User: My target is a PemK/MazF family toxin from an unclassified Tychonema, possibly just one domain: MTLNSKRGEIWLVQLDPTRGQEIQKTRPAVIISSEMLSSIPMRIIIPVAKWQPKFQNRPFMIPIQRTEENGLDTDSVGNILQIRSVASERFVKCLG

My starting design is a 91-residue minibinder: MEELDFEKVKTNKDVANILEKLIKVVYASTEVKADLVIMVLKVSDGASEKRQPYLDPVLLGLVFMLDPGPSDEEAKKKIKALAESFRKKNQ

Modelled complex:
Amino acid sequence: MTLNSKRGEIWLVQLDPTRGQEIQKTRPAVIISSEMLSSIPMRIIIPVAKWQPKFQNRPFMIPIQRTEENGLDTDSVGNILQIRSVASERFVKCLG
Amino acid sequence: MEELDFEKVKTNKDVANILEKLIKVVYASTEVKADLVIMVLKVSDGASEKRQPYLDPVLLGLVFMLDPGPSDEEAKKKIKALAESFRKKNQ
């Protein structure tokens, strides 16, 4: 199956817990890759969380402003430290 | 520092070369690895659509370093294999 997602889009993605604090089955994520090397359809993503004042001084929490095009409800942050590759079957729904 | 110039990655050979240089820093701190991701993202934001696919495998190498699974040695193996695949693609 060929992904029709694009770099910069935000999708709900099924993510496995990385350290046990997060038991969420789906989370918003921004796609930061355009195409992958292997024949397996996959994308590189950064998980997205709602902005909070405590993130202001964290350099790896990158601001992502809400726009009409990207489907975010509120201004958010991308967590660079949780960057990962995700197979196509884990992409649930495009938010924008 | 000068060995990791993401602005020069424009061909499959450049991808292979830069991935081999990433192997040299696979044991760097998480902060250094995250800084490298930010550097690649900045280059990617300024790159043309034709150039974007050459930066994706560099980002994948950094993913292997930040989430290596069982060990950093497994990350090295994955990055080396990726580099070899791009070295074979010669256009």

How does it sit?

Model: The binder's second and third helices cover a greasy target patch comprising Ile32, Ile44, Phe60, Ile80 and Ile83. Alongside, binder Asp45, Gln52 and Asp56 meet a polar edge around target Arg7 and Ser34. All structures and binding outcomes here are computational predictions, not measurements.

User: That design is our baseline. Binder Asp56 rests against target Ser33 and hydrogen-bonds to Ser34 and the Glu35 backbone. What's the predicted effect of the swap D56A?

Model: Strongly negative. No reliable binding position emerges. Alanine's side chain cannot hydrogen-bond, so the swap probably removes an anchor.

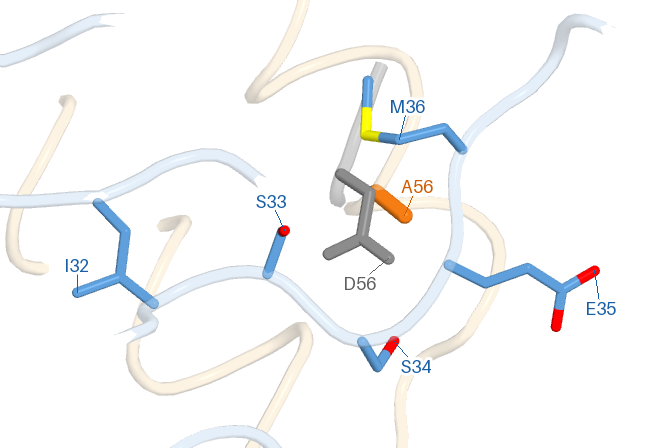
D56A overlaid on the baseline pose near target Ser33 to Glu35, with the old side chain gray, the new orange and target residues blue. Dashes in these pictures mark polar contacts in a single prediction; the text goes by what most predictions agree on, which may be fewer bonds.

User: Binder Leu82, in helix four, has no stable target contact. Is L82A predicted to improve on the baseline?

Model: No, it's a big step backward, with no dependable pose. Target contacts don't explain that; perhaps leucine supports the binder's fold.

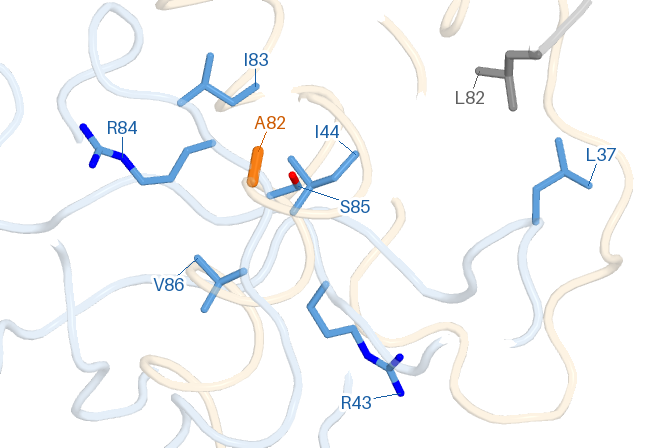
L82A overlaid on the baseline pose near target Ile44 and Arg84.

User: Binder Ala34 touches target Phe60, and Asp56 holds the Ser34 loop. What's the computed outcome of A34D with D56E?

Model: A large reduction, and the placement becomes uncertain. Charge beside an aromatic ring may be costly, but either swap could be responsible.

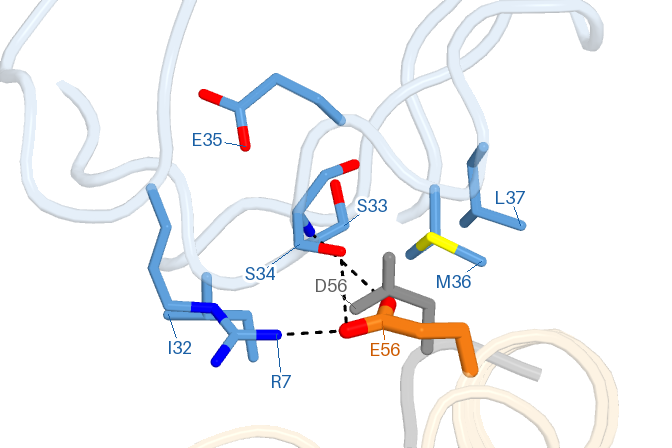
D56E near target Ser33, Ser34 and Glu35.

User: Binder Leu41, in helix two, lies against target Ile32. Does L41R make a weaker binder in the model?

Model: Yes, much weaker, without a convincing pose. Arginine likely brings charge into a spot that needs hydrophobic packing.

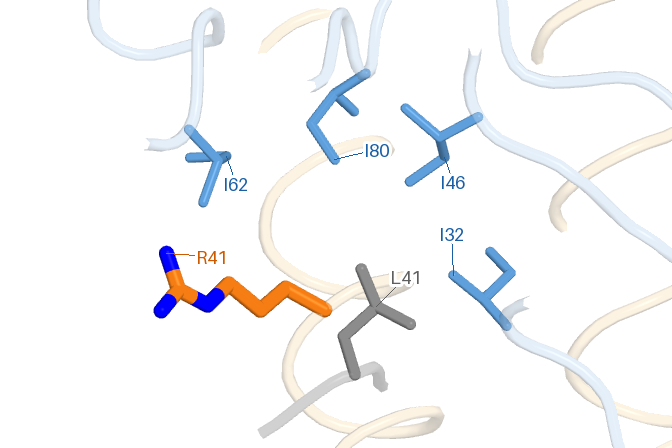
L41R overlaid on the baseline pose near target Ile32 and Ile46.

User: Binder Ser85 and Phe86, in helix four, lack consistent target contacts. What's the expected effect of S85W with F86I?

Model: Negative. Trp85 reaches target Leu37, and binder Ser44 bonds to target Arg7, but helix two leaves target Phe60. The pair may shift how the binder sits.

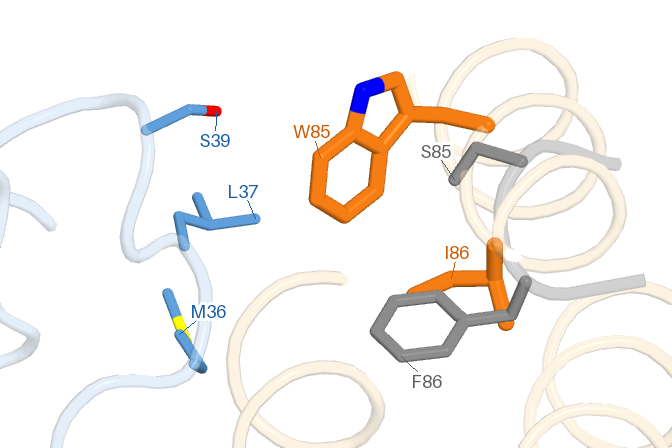
S85W and F86I near target Met36 and Leu37.

User: In helix three, binder Pro53 grazes target Ser34 and Glu35, while Leu66 meets target Ile83. Is P53K with L66M a predicted improvement?

Model: Yes, and this candidate becomes the baseline. Lys53 forms a salt bridge with target Glu35, and Met66 spans target Leu81 and Ile83, though binder Asp45 loses its bridge to target Arg7. Charge pairing and methionine's flexible reach could each help.

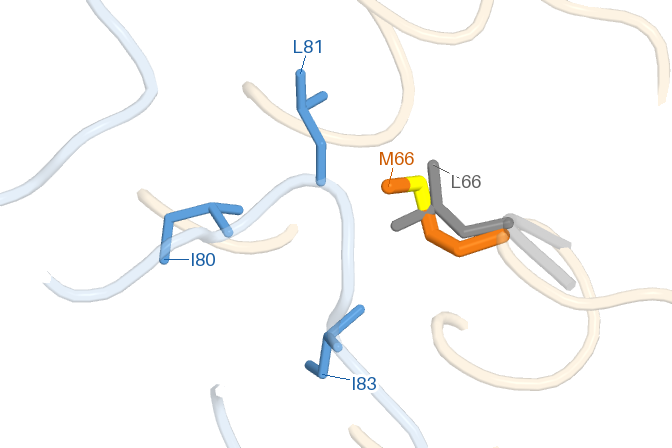
L66M near target Leu81 and Ile83.

User: Binder Asp35 leans on target Phe60. What's the modelled outcome of D35N?

Model: No meaningful shift, so the baseline stays. Asn35 keeps that contact, and binder Ser44 bonds to target Arg7. The charge at 35 seems dispensable.

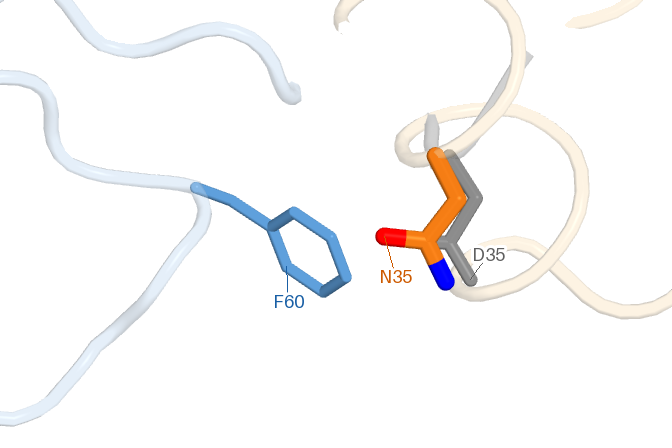
D35N beside target Phe60.

User: Binder Ala34 and Asp35 both touch target Phe60. Is A34T with D35Y predicted to bind more weakly?

Model: Yes, more weakly. Thr34 adds target Ile80, but Tyr35 finds no lasting partner, and binder Val37 loses target Ile83. Extra bulk may unsettle helix two.

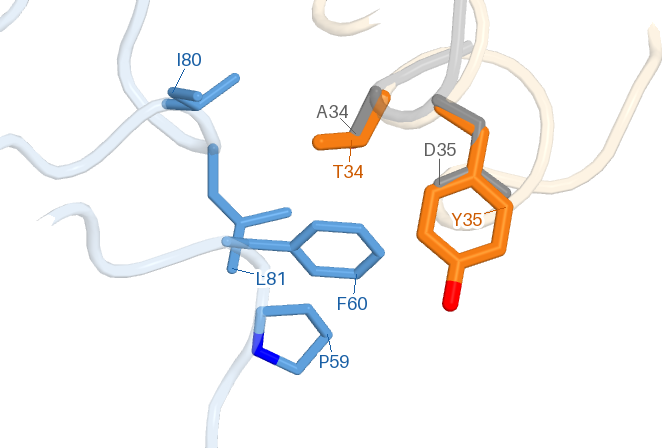
A34T and D35Y near target Phe60 and Ile80.

User: Binder Glu31 touches target Phe60; Asp56 now contacts target Ser33 and Leu37 and bonds to Ser34. What's the predicted effect of E31Q with D56E?

Model: Neutral, so neither is kept. Gln31 stays on target Phe60, and Glu56 preserves the bonds to target Ser34. A longer acid seems tolerable, casting suspicion on A34D earlier, although the baseline has changed since.

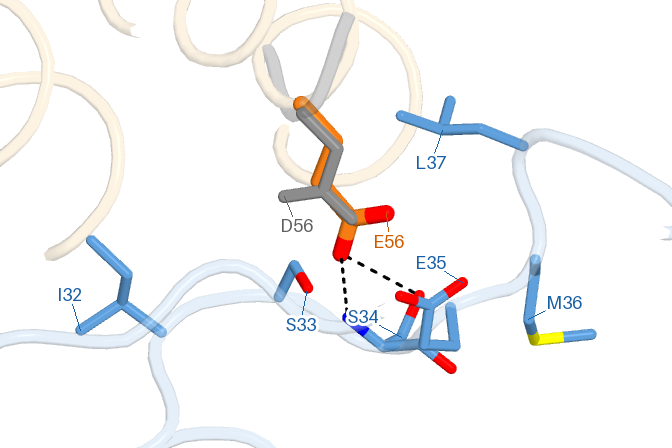
D56E near target Ser33, Ser34 and Leu37.

User: Binder Asp56 grips that same loop, and Leu60 sits against target Leu37 and Ile44. Is D56N with L60I expected to beat the baseline?

Model: No, it falls far behind, with no trustworthy pose. Asparagine may accept the loop's hydrogen bonds less well, or branched isoleucine may fit poorly.

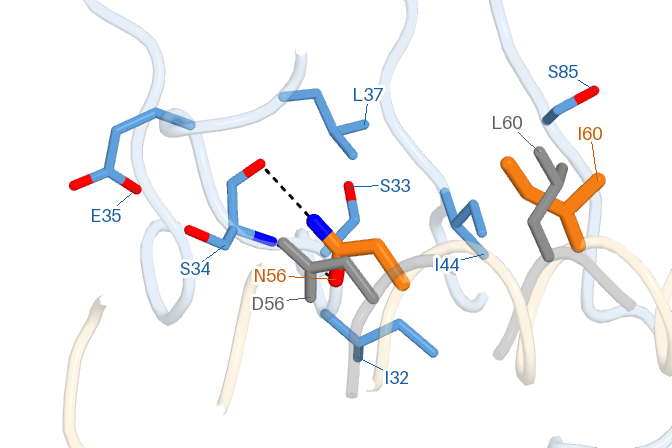
D56N and L60I near target Ser34, Leu37 and Ile44.

User: Binder Ile38 covers target Phe60 and Ile80. What's the computed outcome of I38T, again with L60I replacing the leucine on target Leu37 and Ile44?

Model: A reduction. Thr38 only brushes target Ile80, and Ile60 keeps just target Ile44. New backbone bonds to target Arg7 apparently cannot offset the thinner packing. A pose survives with L60I here, hinting that D56N contributes to the previous drop.

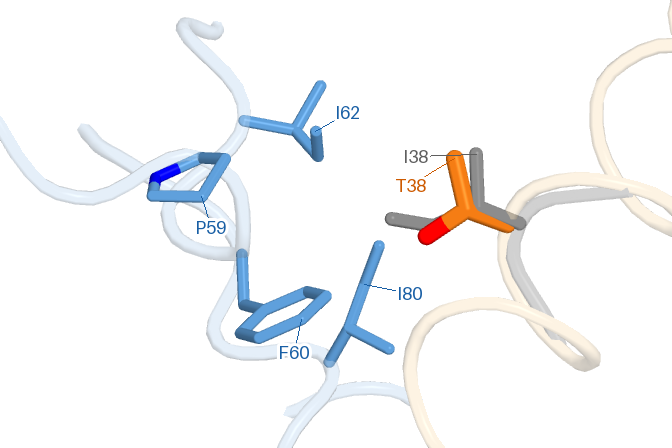
I38T near target Phe60 and Ile80.

User: Binder Glu31 and Asp35 flank target Phe60. Does E31F with D35Y weaken predicted binding?

Model: Yes, greatly, and no clear pose remains. Aromatic rings can stack, but these may crowd the site.

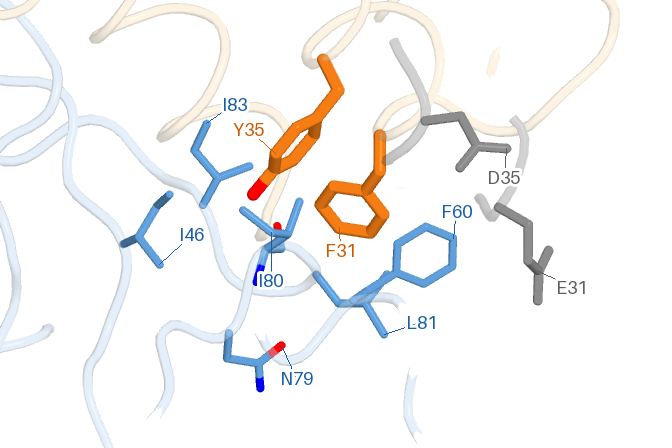
E31F and D35Y overlaid on the baseline pose near target Phe60 and Leu81.

User: Binder Ala34 also faces target Phe60. What's the modelled effect of A34R alone?

Model: Sharply negative. Arg34 touches target Phe60 and Leu81, but binder Glu31 and Asp35 lose Phe60, and binder Val37 loses target Ile83. Together with the aspartate and threonine candidates, this suggests position 34 prefers something small and nonpolar.

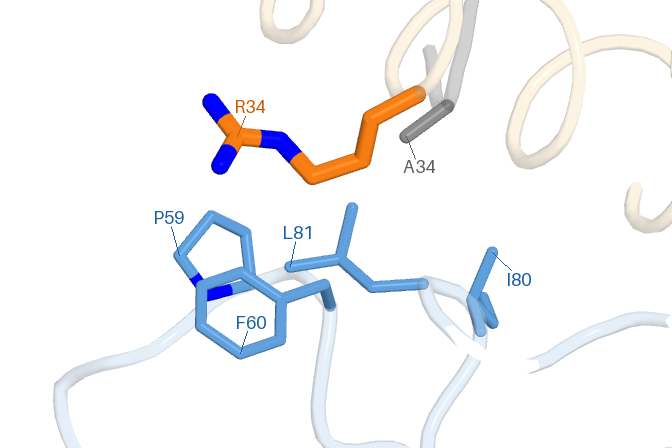
A34R near target Phe60 and Leu81.

User: Binder Asp35 contacts target Phe60, and Val37 contacts target Ile80 and Ile83. Is D35E with V37H a predicted improvement?

Model: No, a major setback, leaving the placement unresolved. Polar histidine against isoleucines is the likelier cause, though neither swap is isolated.

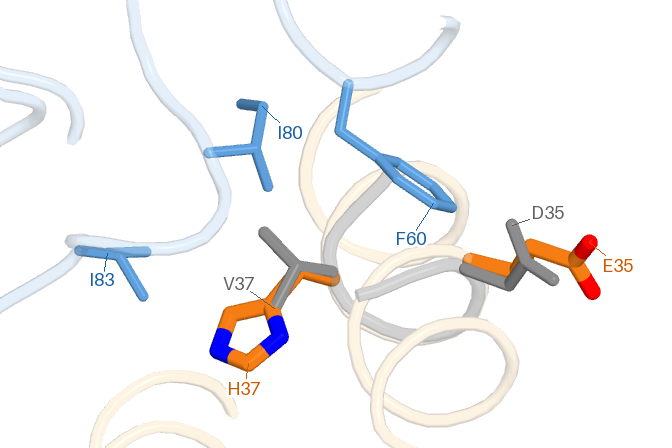
V37H and D35E near target Phe60, Ile80 and Ile83.

User: Binder Val26, in helix one, has no regular target partner; Val63 nestles against target Ile44, Ile83 and Arg84. What's the expected outcome of V26P with V63A?

Model: A reduction. Ala63 loses target Ile44, and Pro26 adds no contact. Alanine may leave a gap, while proline could disrupt its helix.

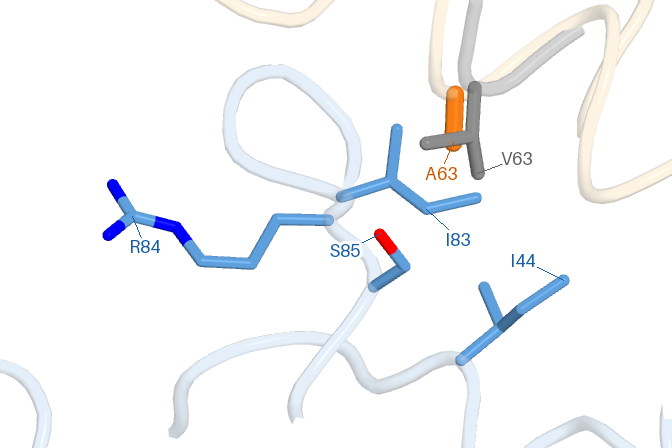
V63A near target Ile44, Ile83 and Arg84.

User: Binder Leu41 meets target Ile32, and Met66 meets target Leu81 and Ile83. Is L41T with M66L computed to bind more weakly?

Model: Yes, it's weaker. Thr41 trades target Ile32 for a backbone bond to Arg7, and Leu66 loses target Leu81. Binder Asp45 regains its salt bridge, but the lost hydrophobic cover probably matters more.

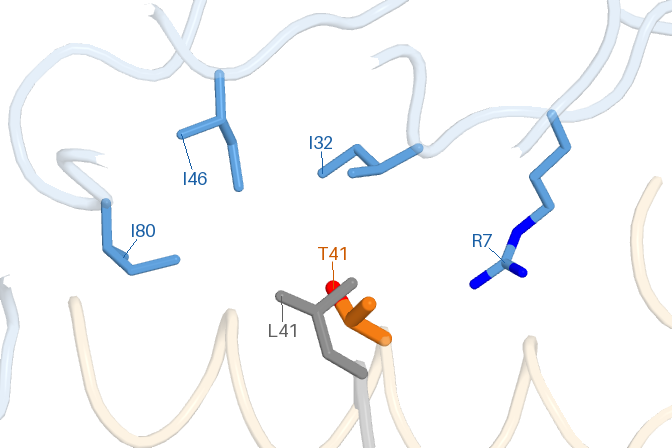
L41T near target Arg7 and Ile32.

User: Binder Leu62, in helix three, makes no persistent target contact. What's the predicted effect of L62F?

Model: Positive, making it the baseline. Phe62 only skims target Ile83, so the benefit may come indirectly, through repacking. Binder Ile38 gains target Ile62, and the backbones of binder Ser44 and Ala47 bond to target Arg7. Meanwhile, binder Glu31 and Asp35 release target Phe60, and binder Val37 releases target Ile83.

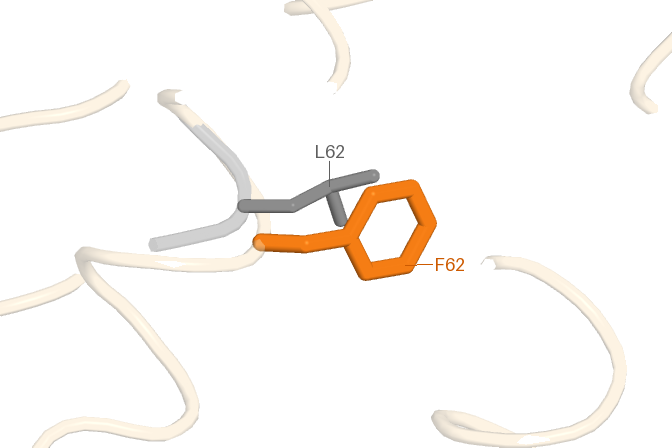
L62F, with no target residue close enough to draw.

User: Binder Val37 now touches only target Ile80, and Asp45, in a loop, has no steady partner. Is V37I with D45N a predicted improvement?

Model: Yes, and both are kept. Ile37 stays on target Ile80, Asn45 remains unpartnered, and binder Leu60 loses target Ile44. The contacts don't explain the gain; isoleucine may simply fill the space better.

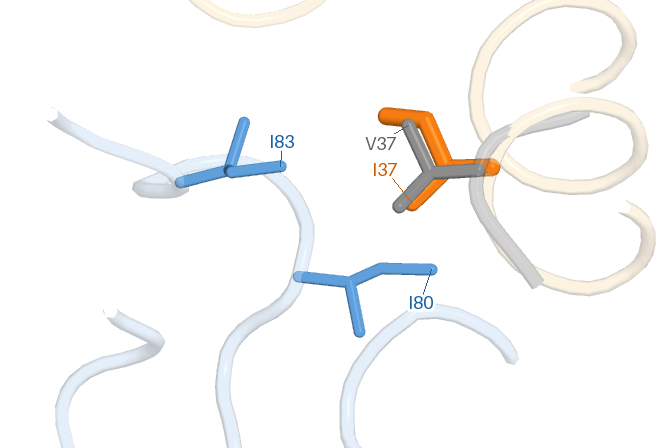
V37I near target Ile80 and Ile83.

User: Which design is best overall?

Model: That candidate, carrying V37I, D45N, P53K, L62F and L66M. It is predicted to bind far better than the start, with a confidently modelled interface: MEELDFEKVKTNKDVANILEKLIKVVYASTEVKADLIIMVLKVSNGASEKRQKYLDPVLLGFVFMMDPGPSDEEAKKKIKALAESFRKKNQ

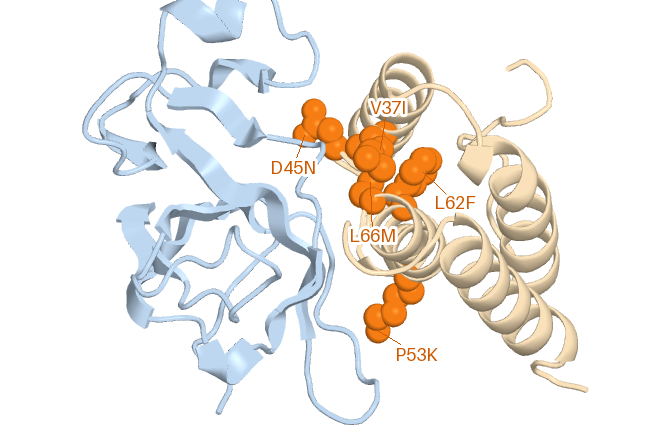
The final complex, with the target pale blue, the binder pale orange and side chains changed from the start as orange spheres.

User: What does this target want from a binder?

Model: The predictions favor a hydrophobic face with a polar anchor beside it. Binder Ile37 and Ile38 cover target Ile80, Leu41 and Leu59 cover target Ile32, Val63 meets target Ile44 and Ile83, and Met66 reaches target Leu81 and Ile83. Phenylalanine is favored at binder position 62 despite little direct contact.

At the polar edge, they favor an acid at binder position 56 for the target's Ser34 loop. Target Arg7 is held by binder Glu49, Gln52 and the backbones of Ser44 and Ala47. Neither target Phe60 nor binder Lys53 features in the final interface, so their contacts appear optional.

The predictions argue against charged or polar replacements in the hydrophobic face, shrinking its side chains, enlarging binder Ala34, and placing aromatics together at binder 31 and 35, though much of this rests on paired swaps. They also favor keeping binder Leu82, which seems to matter without any steady target contact.